Designing a minibinder against a Mesoplasma NifU family protein

An arginine on one of the target's helices is the most distinctive residue of this site, since the starting binder meets it through nonpolar packing, a backbone hydrogen bond and a salt bridge. The target is the SUF system NifU family Fe-S cluster assembly protein from Mesoplasma, and the binder is a 63-residue helical miniprotein. All structures and binding effects here are inferred by computation, not observed.

Target sequence: MTRDMKHDRQLLMDHYTKPENKGFNPNQKGYQKRLKSDSCADELTIQILSHDNVIDEIKFEGSACVIATSSFDLLINLLKGKNYTEAMDLLTTYEDMIQTGNINEEKLQDLVIFSNVHKQKNRWKCAQLGANGVIEFINSENIEK

Starting binder: NSEDFLLRYIMFSEDFDRFMRELRNKGYEIDFSNFTDEDWEKLIEMLEKGEDPEDFVLEKMRQ

This is the structural model for those sequences.
Amino acid sequence: MTRDMKHDRQLLMDHYTKPENKGFNPNQKGYQKRLKSDSCADELTIQILSHDNVIDEIKFEGSACVIATSSFDLLINLLKGKNYTEAMDLLTTYEDMIQTGNINEEKLQDLVIFSNVHKQKNRWKCAQLGANGVIEFINSENIEK
Amino acid sequence: NSEDFLLRYIMFSEDFDRFMRELRNKGYEIDFSNFTDEDWEKLIEMLEKGEDPEDFVLEKMRQ
Repeated sequence: MTRDMKHDRQLLMDHYTKPENKGFNPNQKGYQKRLKSDSCADELTIQILSHDNVIDEIKFEGSACVIATSSFDLLINLLKGKNYTEAMDLLTTYEDMIQTGNINEEKLQDLVIFSNVHKQKNRWKCAQLGANGVIEFINSENIEK
Repeated sequence: NSEDFLLRYIMFSEDFDRFMRELRNKGYEIDFSNFTDEDWEKLIEMLEKGEDPEDFVLEKMRQ
């Protein structure tokens, strides 16, 4: 895959200004949690719909920085339809990239545009805000078993 | 390590984050699809000088 810098910039901004997964499903409560980041004074609230250990839908509301919003919107697109084991593998692979710069493009696809976040520790919490929320959800489900 | 300096500014600038939050609070639908590299450089220049790039951004969006 050849990365085009103008394409990556537009991808980042499209998922920030026009995120595909912003806006709660009003007909279902699901799991809801307010998430906060100390680093960027932003907050997201997530809604997760799932069944039989499969993530059906993740939506979010709130206001957050470019990194928190765009990375989460892209991550959600990869998480939908995955079971909890697959989702956890993807989430930990993503967070490893954020913290160390290790890239797995086969798993992370467009998320690799965030690989340089690892050099900016003050932005790690923003980049992991949504991911940590989903991990917390999966962990809470596993405890109930 | 192929880095796009414009991409890094957009990701990491607190001034840009603040500007975008202010536009959203005013209810604007923001779209940067018409922005050239020169447009981005001008936006960044205005933010670094403490100028308000709102009118510039809104005008470019309509093109």

That arginine is target R123, which joins I67, V117 and Q120 around binder F12. The binder's first helix also lies along target M5, R9, L12 and M13, and its second reaches target Y16. Each round makes substitutions in the best design so far, which I call the template.

Round 1. What is modeled here is F12S, and it appears to impair binding. The phenylalanine, on helix 1, packs against target I67, V117, Q120 and R123. Serine keeps the backbone hydrogen bond to R123 but none of the packing, which suggests that this patch needs a sizeable side chain to cover it.

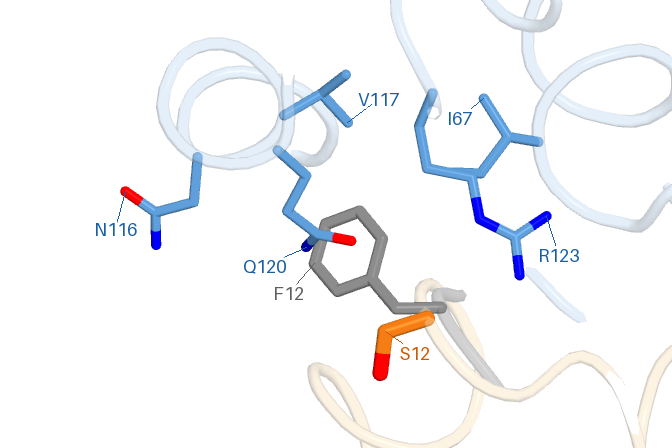
F12S beside target I67, V117, Q120 and R123, with the old side chain gray, the new one orange and target residues blue. Dashes in these pictures mark polar contacts in a single prediction; the text counts only contacts that most of the models share.

Round 2. The L6I, E14D variant shows better predicted binding and becomes the template. Either side chain at binder position 6 rests against target R9. On helix 2, E14 only grazes target R123, whereas the shorter D14 forms a salt bridge with it. That pairing is the likelier explanation, though neither substitution is tested alone.

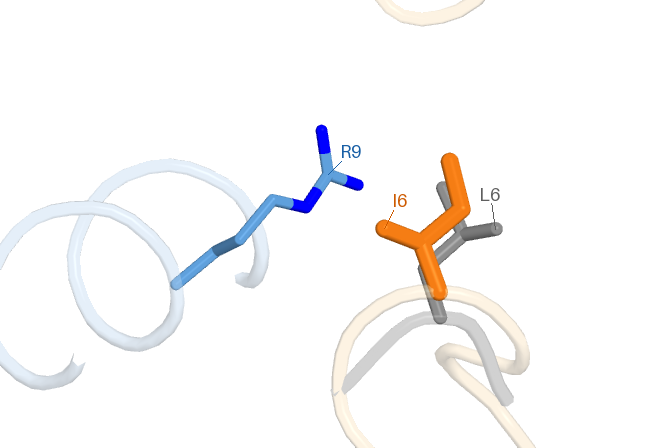
L6I next to target R9.

Round 3. Of the two, the template and the D4N, I6F, D37I variant, the better predicted binder is the template, by a wide margin. Binder D4 on helix 1 and D37 on helix 3 both lose salt bridges to target R9, although binder E3 picks one up. F6 still leans on R9. Removing acids around an arginine plausibly hurts, but the bulkier F6 could also be responsible.

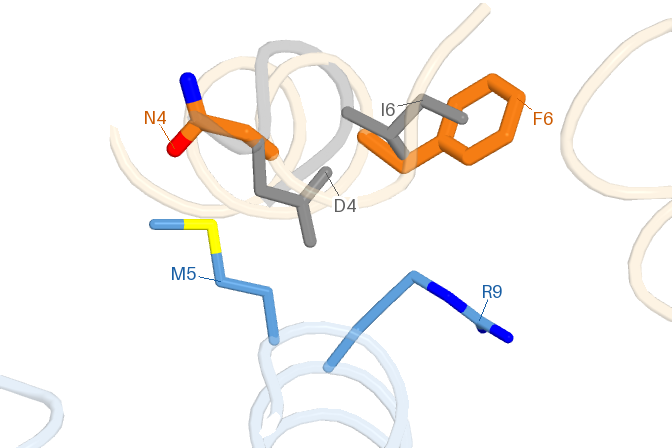
D4N and I6F with target M5 and R9.

Round 4. The model says E3F, L7K and M20V together greatly weaken the interface. The binder shifts, and position 7 moves from target D8, R9 and L12 to target N116. V20 no longer holds target Y16, while F3, like E3, hardly reaches target M5. A lysine may be unwelcome beside R9 and the nonpolar L12, but its effect cannot be separated from the others.

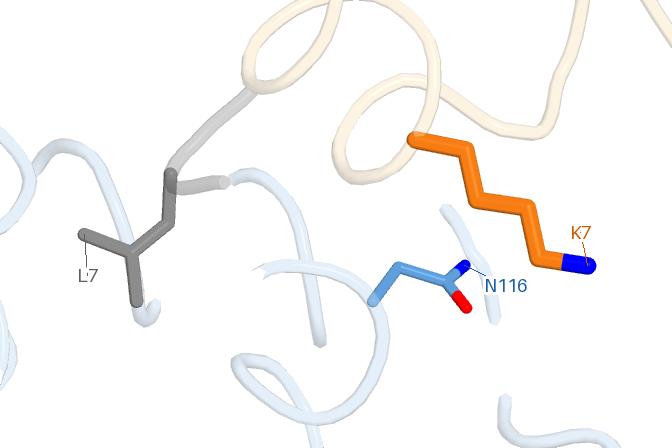
L7K near target N116, with the old binder laid onto the new pose.

Round 5. Next comes D37Q, which appears to leave modeled binding about the same, so the template stays. The salt bridge to target R9 becomes a hydrogen bond. A neutral polar group seems an adequate partner for the arginine from this position.

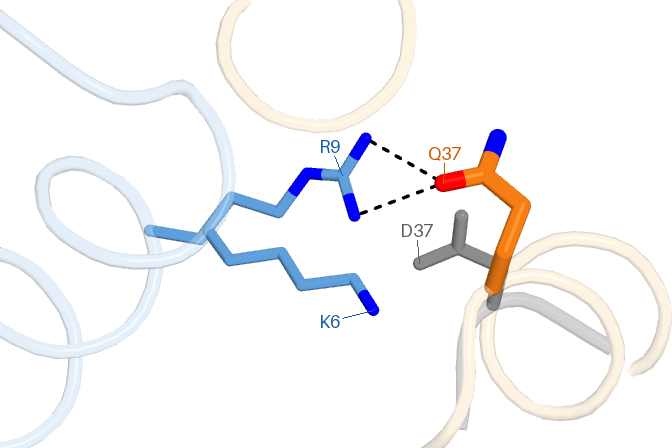
D37Q with target K6 and R9.

Round 6. The D4E variant shows better predicted binding and is carried forward. E4 still touches target M5 but gives up the salt bridge to target R9, and binder L7 loses contact with target L12. Meanwhile, binder E3 and D37 both gain salt bridges to target K6. The benefit may therefore be indirect, coming from a better arrangement of acids around that lysine.

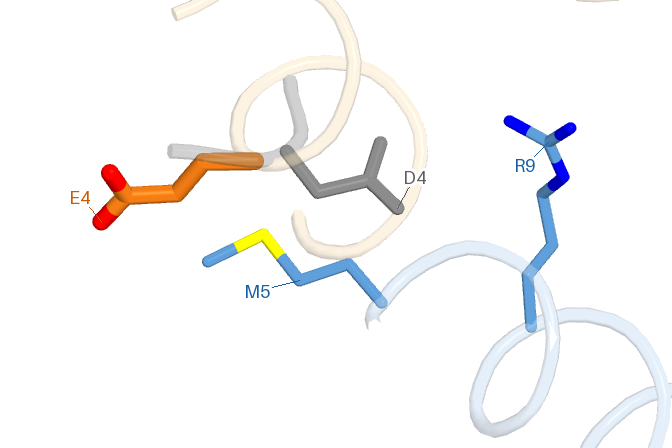
D4E with target M5 and R9.

Round 7. Between the template and the E3P, F12M, F16K variant, the predictions strongly favor the template. The variant has no reliable placement, so its contacts cannot be read. It removes the acid paired with target K6, the ring beside target I67 and V117, and the helix 2 ring on target M13 and V66. Any of these losses could matter.

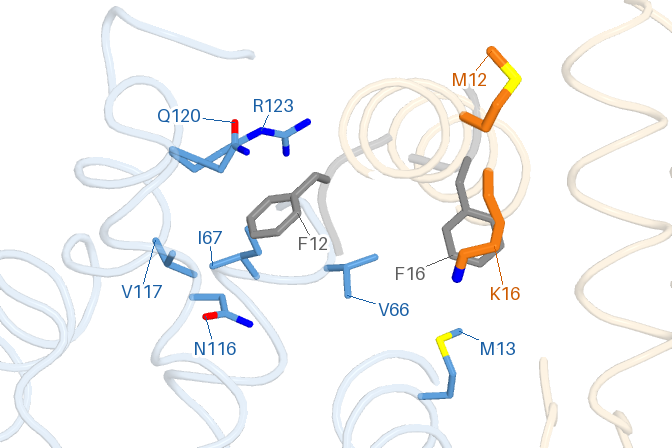
F12M and F16K near target M13, V66, I67, V117 and R123, with the variant laid onto the template's pose.

Round 8. According to the model, D17E leaves the interface about as strong as before, and it is not kept. This helix 2 residue trades its salt bridge with target R123 for packing against target C65, while binder R24 gains a hydrogen bond to target Y16. With binder D14 also serving R123, the bridge from position 17 may be dispensable.

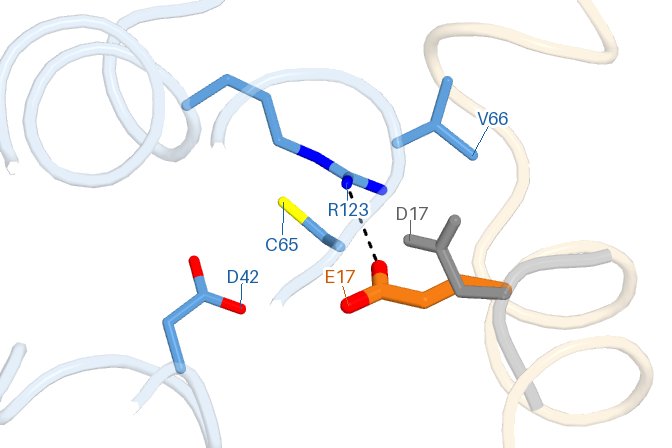
D17E among target D42, C65, V66 and R123.

Round 9. The modeled substitution is D31S, and binding appears essentially unaffected. In the binder's loop, D31 forms a salt bridge with target K18 but also sits near the like charge of target D14. Serine makes no lasting contact, so attraction and repulsion may be lost together. The template stays.

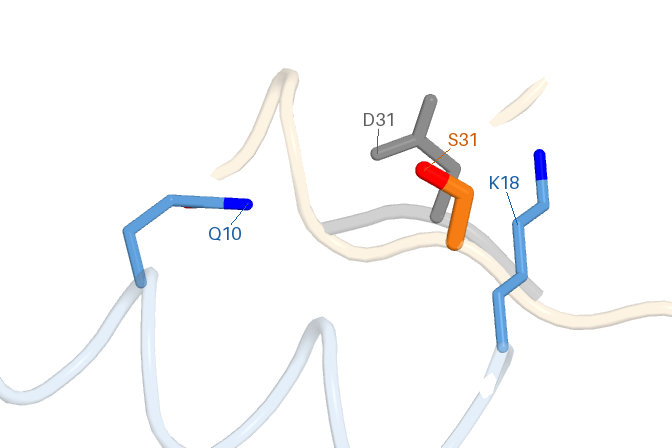
D31S near target Q10 and K18.

Round 10. The S33K variant shows roughly unchanged predicted binding and is not adopted. Serine and lysine alike only brush target Q10, and nearby binder D31 stops packing against target K18. This loop position seems too peripheral for the added charge to count.

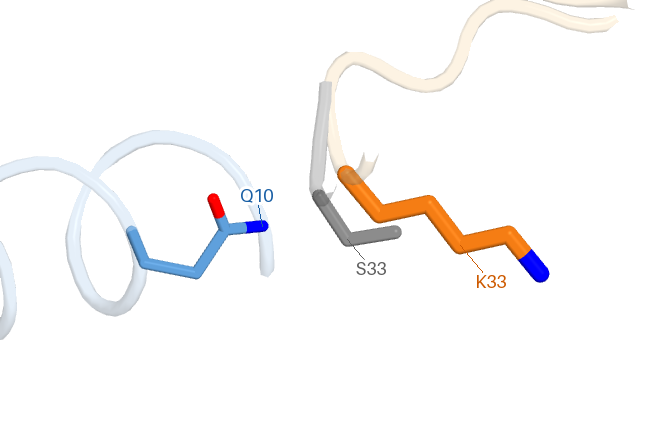
S33K near target Q10.

Round 11. Of the template and the M20E variant, the template is predicted to bind far better. Glutamate retains the packing on target Y16 and even adds a hydrogen bond to it, but binder F16 comes away from target M13 and V66. The likely lesson is that a charge beside this nonpolar patch costs more than a new hydrogen bond repays.

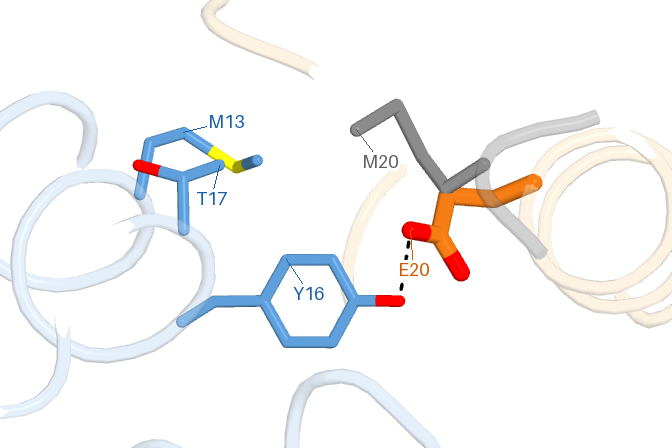
M20E with target M13, Y16 and T17.

Round 12. The model says S13Q with R21W weakens the interface severely. No dependable pose emerges. In the template, binder S13, in the loop after helix 1, just skims target R123, and binder R21 skims target Y16, S63 and A64. Larger side chains might crowd the interface or disturb the turn, but these light contacts do not explain the result.

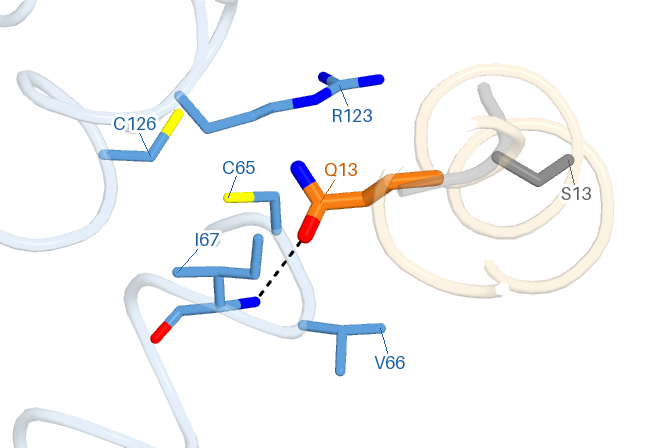
S13Q near target C65, V66, I67, R123 and C126.

Round 13. Here L7H and F12W are modeled together, and they appear to impair binding greatly. H7 touches target M5 in place of R9. W12 keeps all the phenylalanine's partners and adds target N116, so a longer contact list is no guarantee of improvement. The polar histidine or the larger ring may fit poorly, but the contacts do not say which.

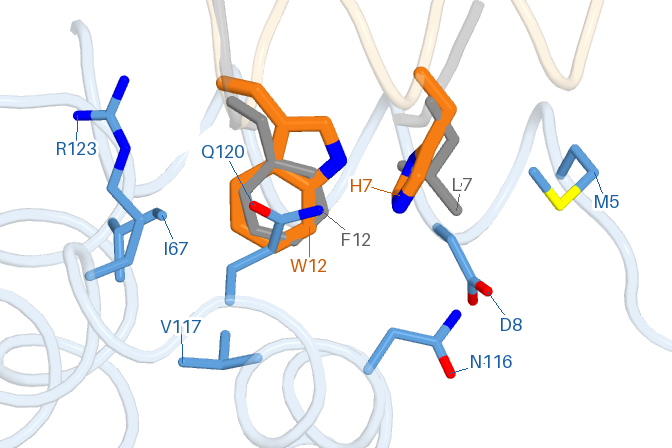
F12W and L7H with target M5, D8, I67, N116, V117, Q120 and R123.

Round 14. The F12L, F16W, R21Q variant shows much poorer predicted binding. Binder L12 reaches target Q120 and R123 but loses I67 and V117, and binder W16 keeps target M13 but loses V66. Q21 remains marginal. Thinner coverage of the nonpolar surface is a plausible cause, despite new contacts from binder D17 and M20.

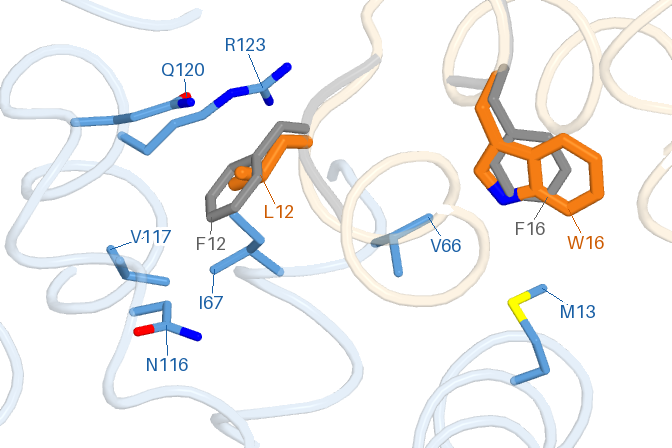
F12L and F16W with target M13, V66, I67, V117, Q120 and R123.

Round 15. Comparing the template with the E4Q, F12Y, D37Q variant, neither is clearly the better predicted binder, so the template stays. Y12 preserves the ring's packing and adds a hydrogen bond to the backbone of target V117. Q4 still touches target M5, while Q37 lets go of target K6 and R9, and binder E3 switches from K6 to R9. Tyrosine looks tolerated, although gains and losses could be canceling.

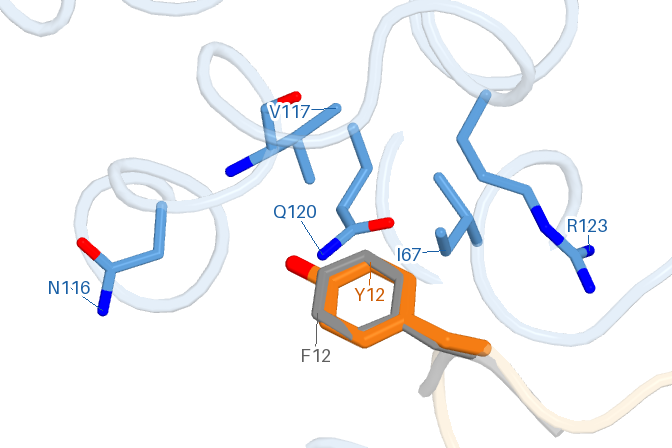
F12Y with target I67, N116, V117, Q120 and R123.

Round 16. In the model, F12N, D14E and I30N together weaken the interface. N12 retains the backbone hydrogen bond to target R123 but packs only against target Q120, and E14 loses the salt bridge to R123. In the loop, N30 holds target T17 as isoleucine does. The first two changes are the natural suspects, consistent with rounds 1 and 2.

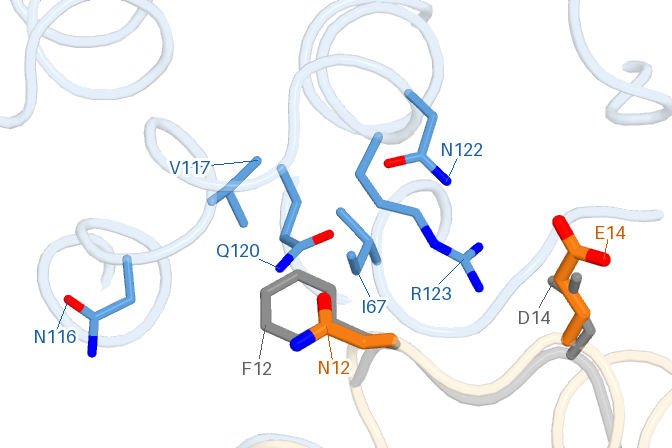
F12N and D14E with target I67, V117, Q120, N122 and R123.

Round 17. What is modeled now is M11L, M20L and I30L, and the combination appears to enhance binding, so it becomes the template. Binder L11 keeps target L12, I67 and F114 as partners, and L20 stays on target Y16. L30 loses the backbone hydrogen bond and packing with target T17, and binder F16 loses target V66. These contacts do not explain the gain. Leucine, being less flexible than methionine, might cover the same surfaces at lower entropic cost, but no substitution is isolated.

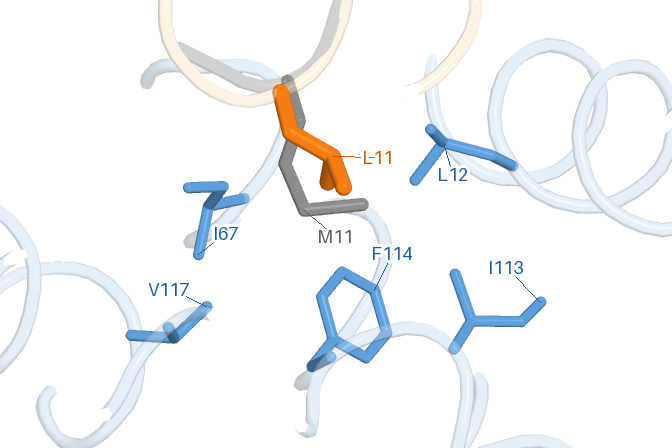
M11L with target L12, I67, I113, F114 and V117.

The best design overall is this one, carrying D4E, L6I, M11L, E14D, M20L and I30L. It has a confidently modeled interface and is predicted to bind far better than the starting binder.

Final binder: NSEEFILRYILFSDDFDRFLRELRNKGYELDFSNFTDEDWEKLIEMLEKGEDPEDFVLEKMRQ

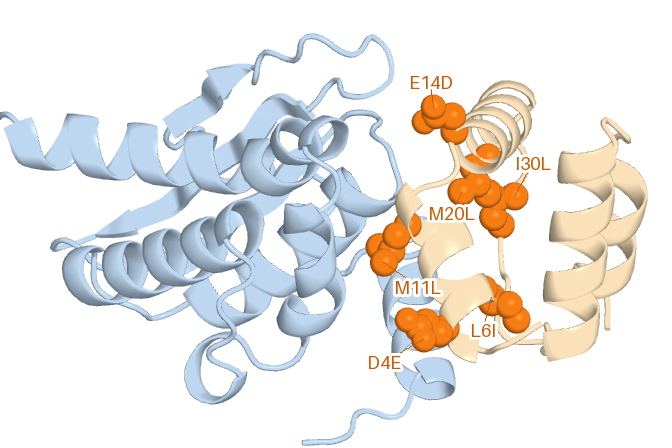
The final complex, with the target pale blue, the binder pale orange and side chains that differ from the start as orange spheres.

So what does this target want? The predictions favor a nonpolar core, with phenylalanine, or perhaps tyrosine, at binder position 12 against target I67, V117, Q120 and R123. Beside it, the best design puts leucine at 11 on target L12, I67 and F114, and leucine at 20 on target Y16. It also keeps binder L7 on target R9 and F16 on target M13, both replaced only in poorly scoring combinations. Binder I10, F32 and W40 cover M13 too, but are never varied.

Around that core, the predictions favor aspartate at binder position 14 for target R123, glutamate at 4, and acidic or polar partners for target K6 and R9. Binder positions 17, 31, 33 and 37 each tolerate the polar replacement tried alone there. The predictions argue against a small polar residue at 12 or an acid at 20. Less certainly, they also disfavor polar residues at 7 and 16, added bulk at 13 and 21, and removing several acids near target R9 at once.